# Side-chain changes in a minibinder against a SocA-like Panacea domain

The target was a bacterial antitoxin SocA-like Panacea domain-containing protein, and the sequence used may represent one domain of it. Its site spanned helices and loops and combined aromatic surfaces with charged and polar groups.

Target sequence: MEKKGYKANYVAKWFLNYNRLIMSESDADLISNLKLQKLLYYAQGCFLACFDRPLFNEPIVAWEHGPVVESVYQEYKVNRANGIVFDEDFINEFDDEEESLLEEVYNTFAKYSAWGLRNMTHQETPWINTQQSGEISQNSIKKYFKEHYIA

Starting minibinder (93 residues): GKEELINALIKVFFNPGASVEDVANALINVLKYMGLGEFKDLIQEAFSKKTLEEAKEKVEETFAEMIKKNPKGARDLVILETIALEYLGRKFR

Predicted complex (target, then binder):
Amino acid sequence: MEKKGYKANYVAKWFLNYNRLIMSESDADLISNLKLQKLLYYAQGCFLACFDRPLFNEPIVAWEHGPVVESVYQEYKVNRANGIVFDEDFINEFDDEEESLLEEVYNTFAKYSAWGLRNMTHQETPWINTQQSGEISQNSIKKYFKEHYIA
Amino acid sequence: GKEELINALIKVFFNPGASVEDVANALINVLKYMGLGEFKDLIQEAFSKKTLEEAKEKVEETFAEMIKKNPKGARDLVILETIALEYLGRKFR
């Protein structure tokens, strides 16, 4: 049986919950909607490269300020630029291997500013080679991440 | 253009020798490019606040008003607001 993808909003909640746990142990900041979009992009890329399957099936779209998962953007649009407060219970449905990769994505990328992550995506071919408002293909993301992040 | 002005803002943002006034002025330059120069005094006020909570509240109020006035620029304004809030969070730590 093929492993199914997750809803992007569920993945987003994983990052918000994990960040909440990290904040209890350190001085990490709340995640903004802009940073959340970039974390989703890098998580998808790592899953495509490491597991040869997407983490989520929603398209990633090339906006002026980098990759965006539109459904997640709309979910947190009401926060505008404010850090997202996550105060829900979270039930982890990721297996150990999946969660380990998500933790690695967080540890690698969540320390950068939202604008810093945005600028990183602007130097990477998946965003560069996609027309504005177009879908950044999973194949372009997988290829780039295999060459630059997983090797 | 807009990208050049945002890059100038970022240079000031990451410069530890830059004053709060220099940062506010760099943001104001981007806002003037977007036709929102009338908000410069409110931005200067926000960056002059003594606590993070006061500065954040003033930034949020001001950007909400700018978005109402320029809804087509809302995405850019949210980006600029994010940059401003990240700067202010670092300033008060």
């Amino acid at each position: 049986m093929e492993k199914k993808g997750y809803k992007a909003n569920y993945v987003a909640k994983w990052f918000l919950n994990y960040n909440r746990l990290i904040m209890s142990e350190s001085d990490a900041d709340l995640i903004s909607n802009l940073k959340l979009q970039k974390l989703l992009y890098y998580a998808q890329g790592c899953f495509l490269a490491c597991f040869d399957r997407p983490l989520f099936n929603e398209p990633i779209v090339a906006w002026e300020h980098g990759p965006v998962v539109e459904s997640v953007y709309q979910e947190y649009k009401v926060n505008r630029a404010n850090g997202i407060v996550f105060d829900e219970d979270f039930i982890n449905e990721f297996d150990d291997e999946e969660e380990s990769l998500l933790e690695e994505v967080y540890n690698t990328f969540a320390k950068y500013s939202a604008w810093g992550l945005r600028n990183m995506t602007h130097q990477e071919t998946p965003w560069i080679n996609t027309q504005q408002s177009g879908e950044i293909s999973q194949n372009s993301i997988k290829k780039y991440f295999k060459e630059h992040y997983i090797a | 253009g807009k990208e050049e002005l945002i890059n100038a803002l970022i240079k000031v943002f990451f410069n530890p020798g830059a004053s709060v006034e220099d940062v506010a002025n760099a943001l104001i330059n981007v806002l003037k490019y977007m036709g929102l120069g009338e908000f410069k005094d409110l931005i200067q006020e926000a960056f002059s606040k003594k606590t993070l909570e006061e500065a954040k509240e003033k930034v949020e109020e001001t950007f909400a008003e700018m978005i109402k006035k320029n809804p087509k620029g809302a995405r850019d304004l949210v980006i600029l607001e994010t940059i401003a809030l990240e700067y202010l969070g670092r300033k008060f730590r």

In the starting design, binder helices 1 and 5 met target Trp115 and the loop carrying Trp63, Glu64 and His65. Binder helices 4 and 5 met a second target loop at Arg80, Ala81 and Asn82. All structures and binding effects described here were computed rather than measured. Each trial was built on the running best, initially the starting design, and compared with it.

## Trial 1: T82L

With T82L in helix 5, the modelled interface deteriorated sharply, and the change was dropped. Binder Thr82 had grazed target Ser32, Leu34, Ala81 and Ala114, whereas the leucine variant could not be placed reliably. The space between these residues was probably too tight for a larger side chain.

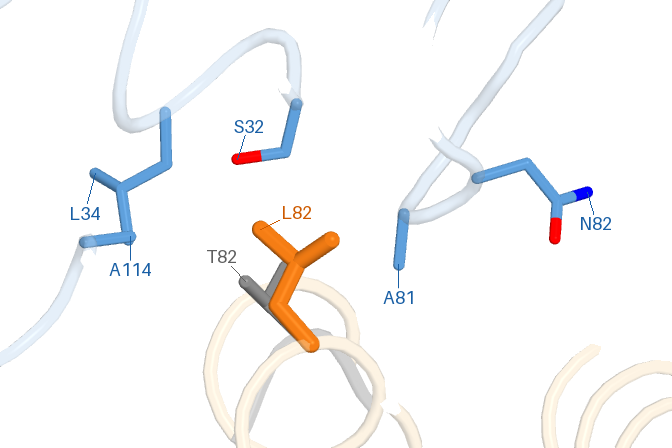
T82L overlaid on the earlier pose, with the old side chain in gray, the new one in orange and target Ser32, Leu34, Ala81, Asn82 and Ala114 in blue. Throughout, dashed lines are the polar contacts of just the one model drawn; the discussion ignores those that don't recur across predictions.

## Trial 2: A64E

A64E in helix 4 left the modelled interface about the same and was not kept. Both alanine and glutamate only brushed target Arg80, so the added negative charge yielded no salt bridge. Elsewhere, binder Arg93 gained a contact with target Asp27, without evident benefit.

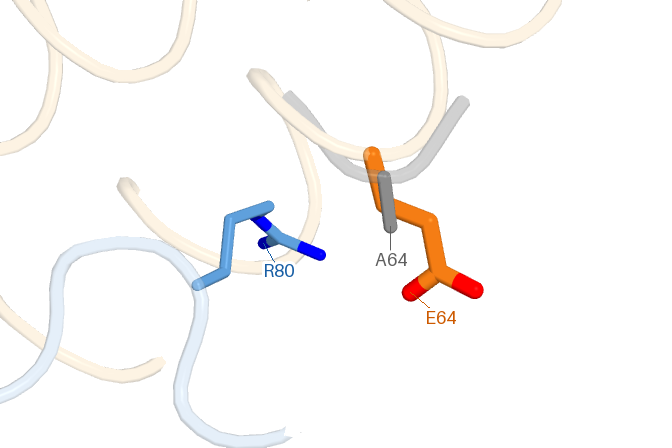
A64E beside target Arg80.

## Trial 3: I83S

The modelled interface deteriorated greatly with I83S in helix 5, which was rejected. Binder Ile83 had rested against target Trp115, and the serine variant had no dependable binding pose. A small polar side chain was probably a poor replacement for the hydrocarbon covering the indole ring.

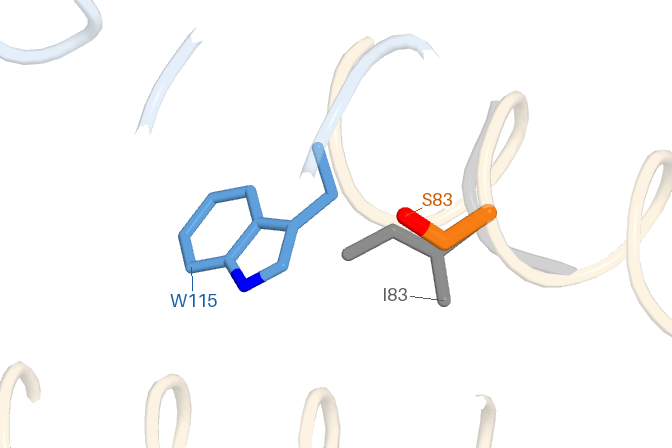
I83S overlaid on the earlier pose, with target Trp115.

## Trial 4: K2R

K2R in helix 1 made the modelled interface deteriorate, so lysine stayed. Binder Lys2 had formed a salt bridge with target Glu64, but with arginine the binder's placement became uncertain. Both residues are positively charged, and the contacts did not explain the difference.

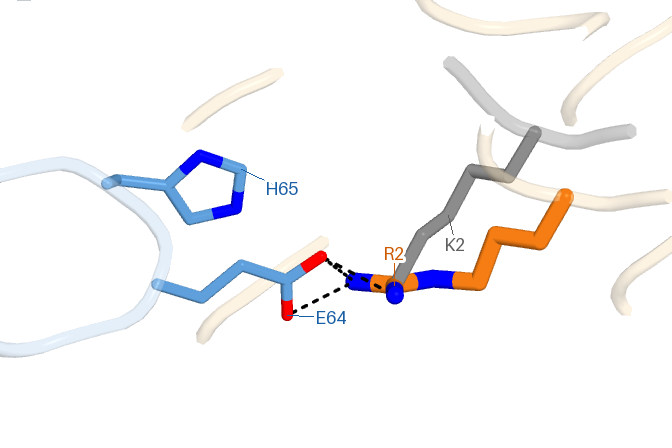
K2R near target Glu64 and His65.

## Trial 5: I10L+V78W+I83V

Under I10L+V78W+I83V, the modelled interface held roughly steady, and the starting design remained the running best. Binder Leu10 in helix 1 and Val83 in helix 5 preserved the isoleucines' nonpolar contact with target Trp115. Also in helix 5, Val78 had lain against target Arg80 and Ala81; the larger Trp78 left Arg80, kept Ala81 and reached target Asn33, Leu34, Trp63 and Tyr73. This broader footprint brought no net gain, although the changes may have offset one another.

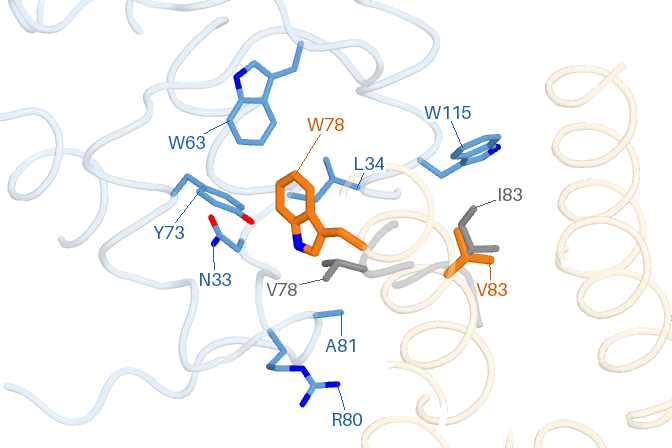
V78W and I83V among target Asn33, Leu34, Trp63, Tyr73, Arg80, Ala81 and Trp115.

## Trial 6: I79F

I79F in helix 5 greatly improved the modelled interface and became the running best. Binder Ile79 had contacted target Leu34, His65 and Trp115, whereas Phe79 met Leu34, His65 and Arg118. A flat aromatic ring can lie against histidine and arginine side chains, and it probably filled this space better. In helix 1, binder Phe13 and Phe14 came against target Trp115, while Ile6 lost that contact.

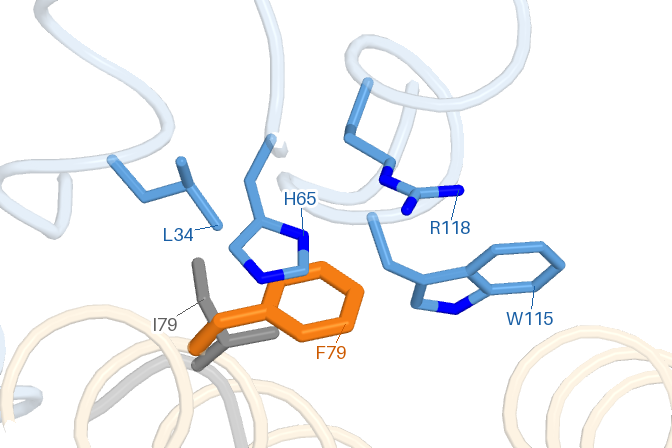
I79F with target Leu34, His65, Trp115 and Arg118.

## Trial 7: E86I

After E86I in helix 5, the modelled interface deteriorated severely, and glutamate was retained. Binder Glu86 had lain against target Ser113 and Ala114 and hydrogen-bonded to the Ala114 backbone. The variant gave no trustworthy pose, plausibly because an isoleucine side chain cannot make that bond.

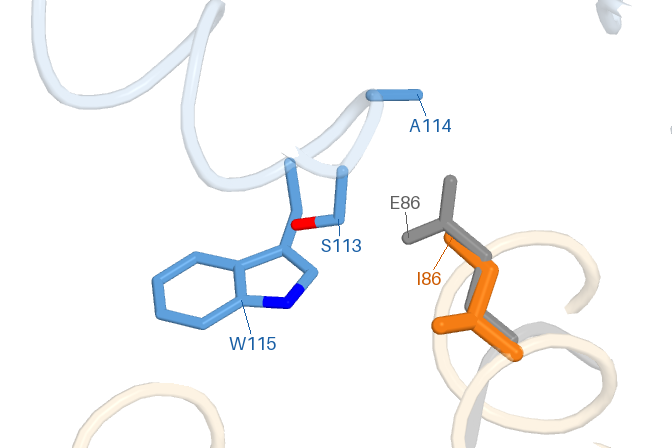
E86I overlaid on the earlier pose, with target Ser113, Ala114 and Trp115.

## Trial 8: I67D

The modelled interface was essentially unchanged by I67D in helix 4, which was not adopted. Asp67 replaced the isoleucine's packing against target Arg80 with a salt bridge. A backbone hydrogen bond to Arg80 passed from binder Glu60 to Phe63, binder Val78 lost its Arg80 contact, and Phe79 reached target Trp115. These gains and losses apparently balanced.

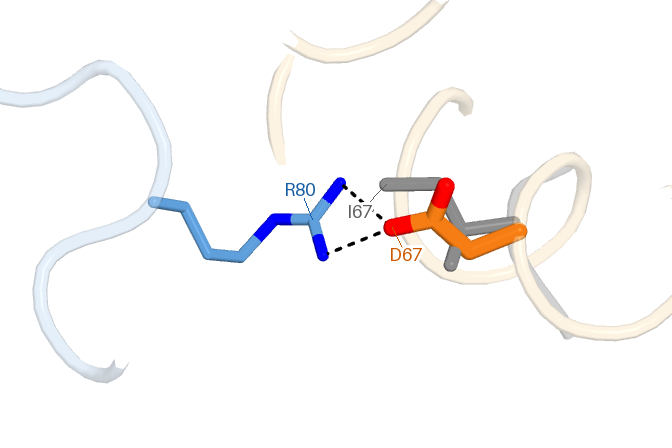
I67D beside target Arg80.

## Trial 9: A74E

With A74E in helix 5, the modelled interface improved, and the change was carried forward. Binder Ala74 had made no consistent target contact, while Glu74 just reached target Lys77. Attraction between the opposite charges may have helped even without close pairing. Binder Phe79 also gained contact with target Trp115.

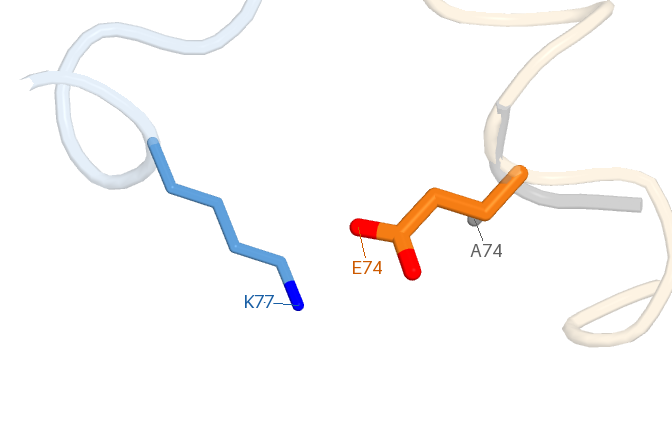
A74E near target Lys77.

## Trial 10: F79Y+E86T

F79Y+E86T, both in helix 5, caused a large deterioration of the modelled interface and was discarded. Like the phenylalanine, Tyr79 met target Leu34, His65, Trp115 and Arg118. Thr86, however, lost the glutamate's packing with target Ser113 and Ala114 and its bond to the Ala114 backbone. That loss offered the more visible explanation, but a cost from burying the tyrosine hydroxyl could not be excluded.

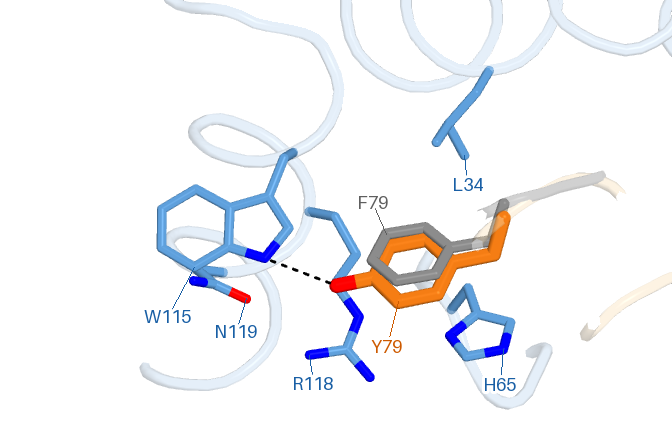
F79Y with target Leu34, His65, Trp115, Arg118 and Asn119.

## Trial 11: F13A+E60N

The modelled interface improved with F13A+E60N, and both changes entered the running best. At binder position 13 in helix 1, neither residue touched the target consistently in this comparison. In helix 4, Asn60 kept the glutamate's backbone hydrogen bond to target Arg80 and its hydrogen bond to target Asn82, but no longer packed against Asn82. The contacts did not account for the gain, and neither change was tested alone.

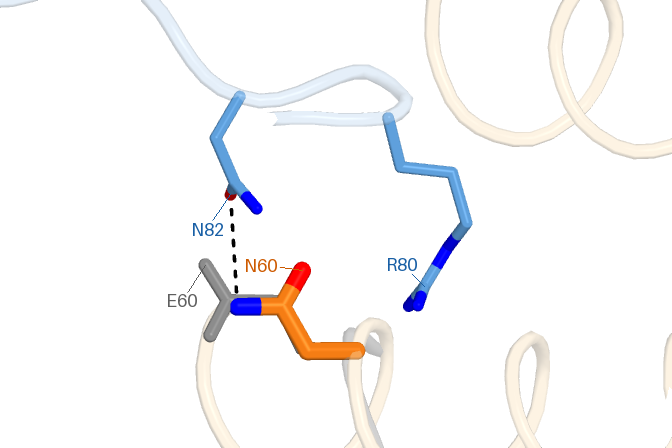
E60N beside target Arg80 and Asn82.

## Trial 12: F14E+T82S+R90M

Together, F14E+T82S+R90M improved the modelled interface and gave a new running best. In helix 1, Glu14 kept the phenylalanine's contact with target Trp115 and added a hydrogen bond to it. In helix 5, Met90 settled against the same tryptophan, which Arg90 had only skimmed. Ser82 lightly touched target Leu34, Ala81 and Ala114, where Thr82 had pressed against Leu34. Binder Val78 gained contact with Leu34, and binder Ile67 left target Arg80.

Fuller engagement of Trp115 was a plausible cause, since an indole ring suits both a hydrogen-bond acceptor and a flexible nonpolar neighbor. The individual contributions were not separated.

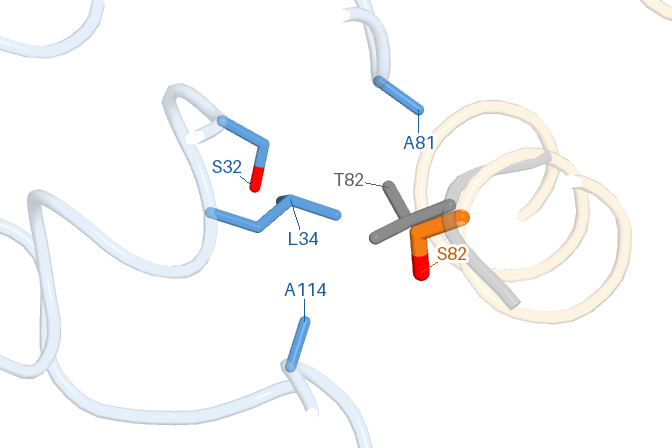
T82S among target Ser32, Leu34, Ala81 and Ala114.

## Trial 13: D76A+R93Y

With D76A+R93Y, the modelled interface deteriorated steeply, and neither change was kept. In helix 5, Ala76 removed a negative charge near target Glu64 but also the aspartate's hydrogen bond to target His65. At the binder's C-terminus, Tyr93 found no stable partner, whereas Arg93 had formed a salt bridge with target Asp29. These losses apparently outweighed both the reduced repulsion and a new hydrogen bond from binder Asn7 to target Arg118.

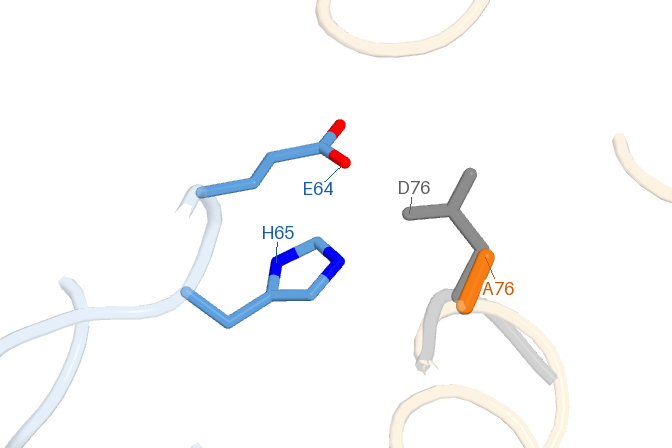
D76A near target Glu64 and His65.

## Trial 14: A64I+R75V+F79H

A large deterioration of the modelled interface followed A64I+R75V+F79H, and the set was rejected. Binder Ala64 had grazed target Arg80, Arg75 had lain against target Trp63, and Phe79 had met target His65, Trp115 and Arg118. The variant's pose was too uncertain to assign contacts. Valine's short reach or histidine's polarity may have contributed, but no single change could be blamed.

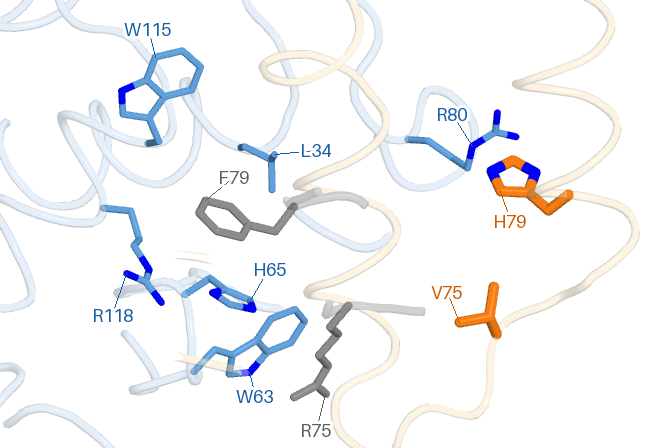
F79H and R75V overlaid on the earlier pose, with target Leu34, Trp63, His65, Arg80, Trp115 and Arg118.

## Trial 15: F79I+S82T

The modelled interface deteriorated when F79I+S82T restored two starting residues in helix 5, so the running best stood. Ile79 kept target His65 and Trp115 but exchanged Arg118 for Leu34, against which Thr82 also packed more closely than serine had. Binder Val78 lost Leu34, and Met90 lost Trp115. A salt bridge between binder Glu74 and target Lys77, present in the running best, also disappeared. The result was consistent with the advantage of phenylalanine in trial 6, but did not isolate position 82.

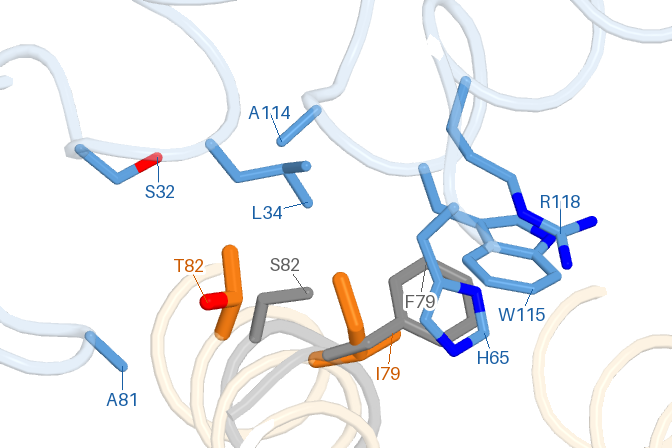
F79I and S82T with target Ser32, Leu34, His65, Ala81, Ala114, Trp115 and Arg118.

## Trial 16: E81K

E81K in helix 5 made the modelled interface deteriorate sharply and was dropped. Binder Lys81 still contacted target Ala81, but the glutamate's salt bridge with target Arg80 was gone, as was the backbone hydrogen bond between binder Asn60 and Arg80. Binder Glu74 paired with Arg80 instead, which apparently could not compensate for the charge reversal beside it.

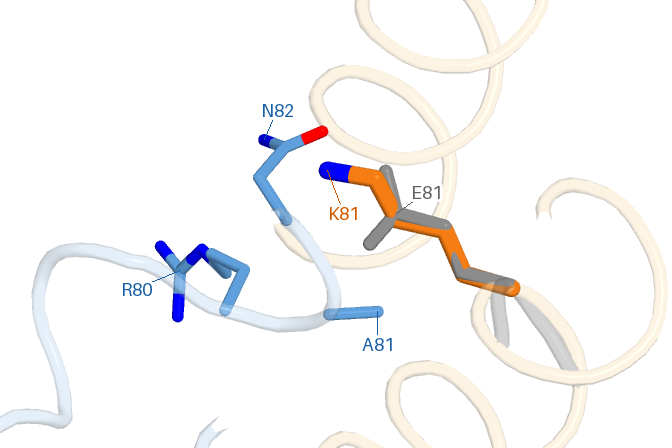
E81K beside target Arg80, Ala81 and Asn82.

## Trial 17: E86D

With E86D in helix 5, the modelled interface deteriorated, and glutamate stayed. Asp86 touched and hydrogen-bonded to target Trp115, but lacked the glutamate's packing with target Ser113 and Ala114 and its bond to the Ala114 backbone. Trp115 also lost its hydrogen bond with binder Glu14 and its contact with binder Met90. Because the charge was preserved, the shorter reach was the likely cause.

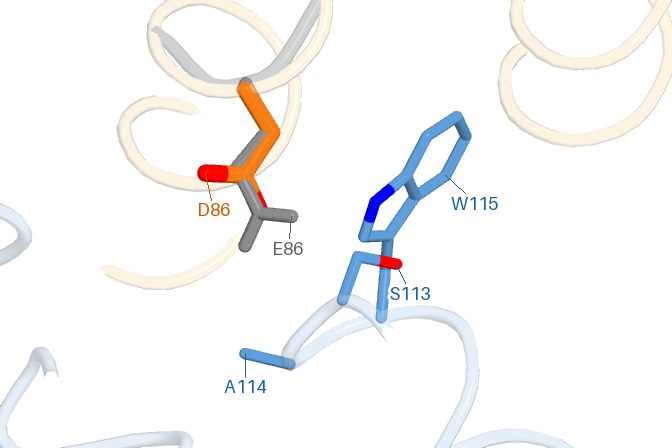
E86D with target Ser113, Ala114 and Trp115.

## Overall best: F13A+F14E+E60N+A74E+I79F+T82S+R90M

The design from trial 12 was the best overall. Its modelled interface was greatly improved over the start and was predicted with confidence.

Final sequence: GKEELINALIKVAENPGASVEDVANALINVLKYMGLGEFKDLIQEAFSKKTLEEAKEKVNETFAEMIKKNPKGERDLVFLESIALEYLGMKFR

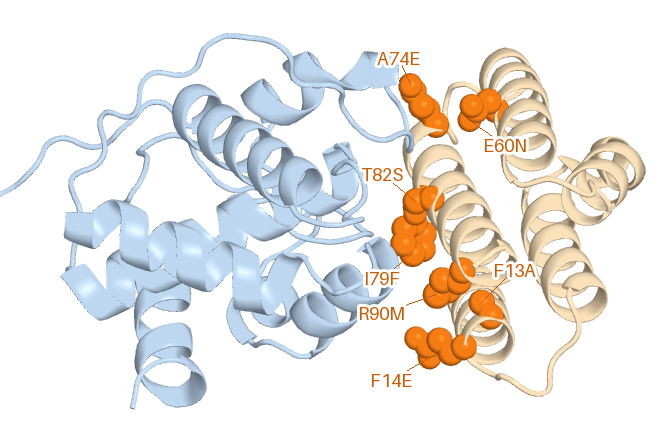
The final complex, with the target in pale blue, the binder in pale orange and side chains that differ from the start as orange spheres.

## What the predictions favored

Binder helix 5 carried most of the modelled interface. The clearest preferences were for phenylalanine at position 79 against target His65, Trp115 and Arg118, glutamate at 81 opposite target Arg80, and glutamate at 86, long enough to reach the target Ala114 backbone. Position 82 suited a small residue, and 74 benefited from an acidic one near target Lys77.

Around target Trp115, the favored design placed nonpolar binder residues at 10, 13, 83 and 90, along with hydrogen-bonding Glu14. Lysine was preferred to arginine at binder position 2, opposite target Glu64. Binder Asn60, Arg75, Asp76 and Arg93 engaged target Asn82, Trp63, His65 and Asp29, respectively, although their value was tested only in combined changes.

The predictions argued against leucine's bulk at binder position 82, a small polar residue at 83, a positive charge at 81, and a shorter or nonpolar side chain at 86.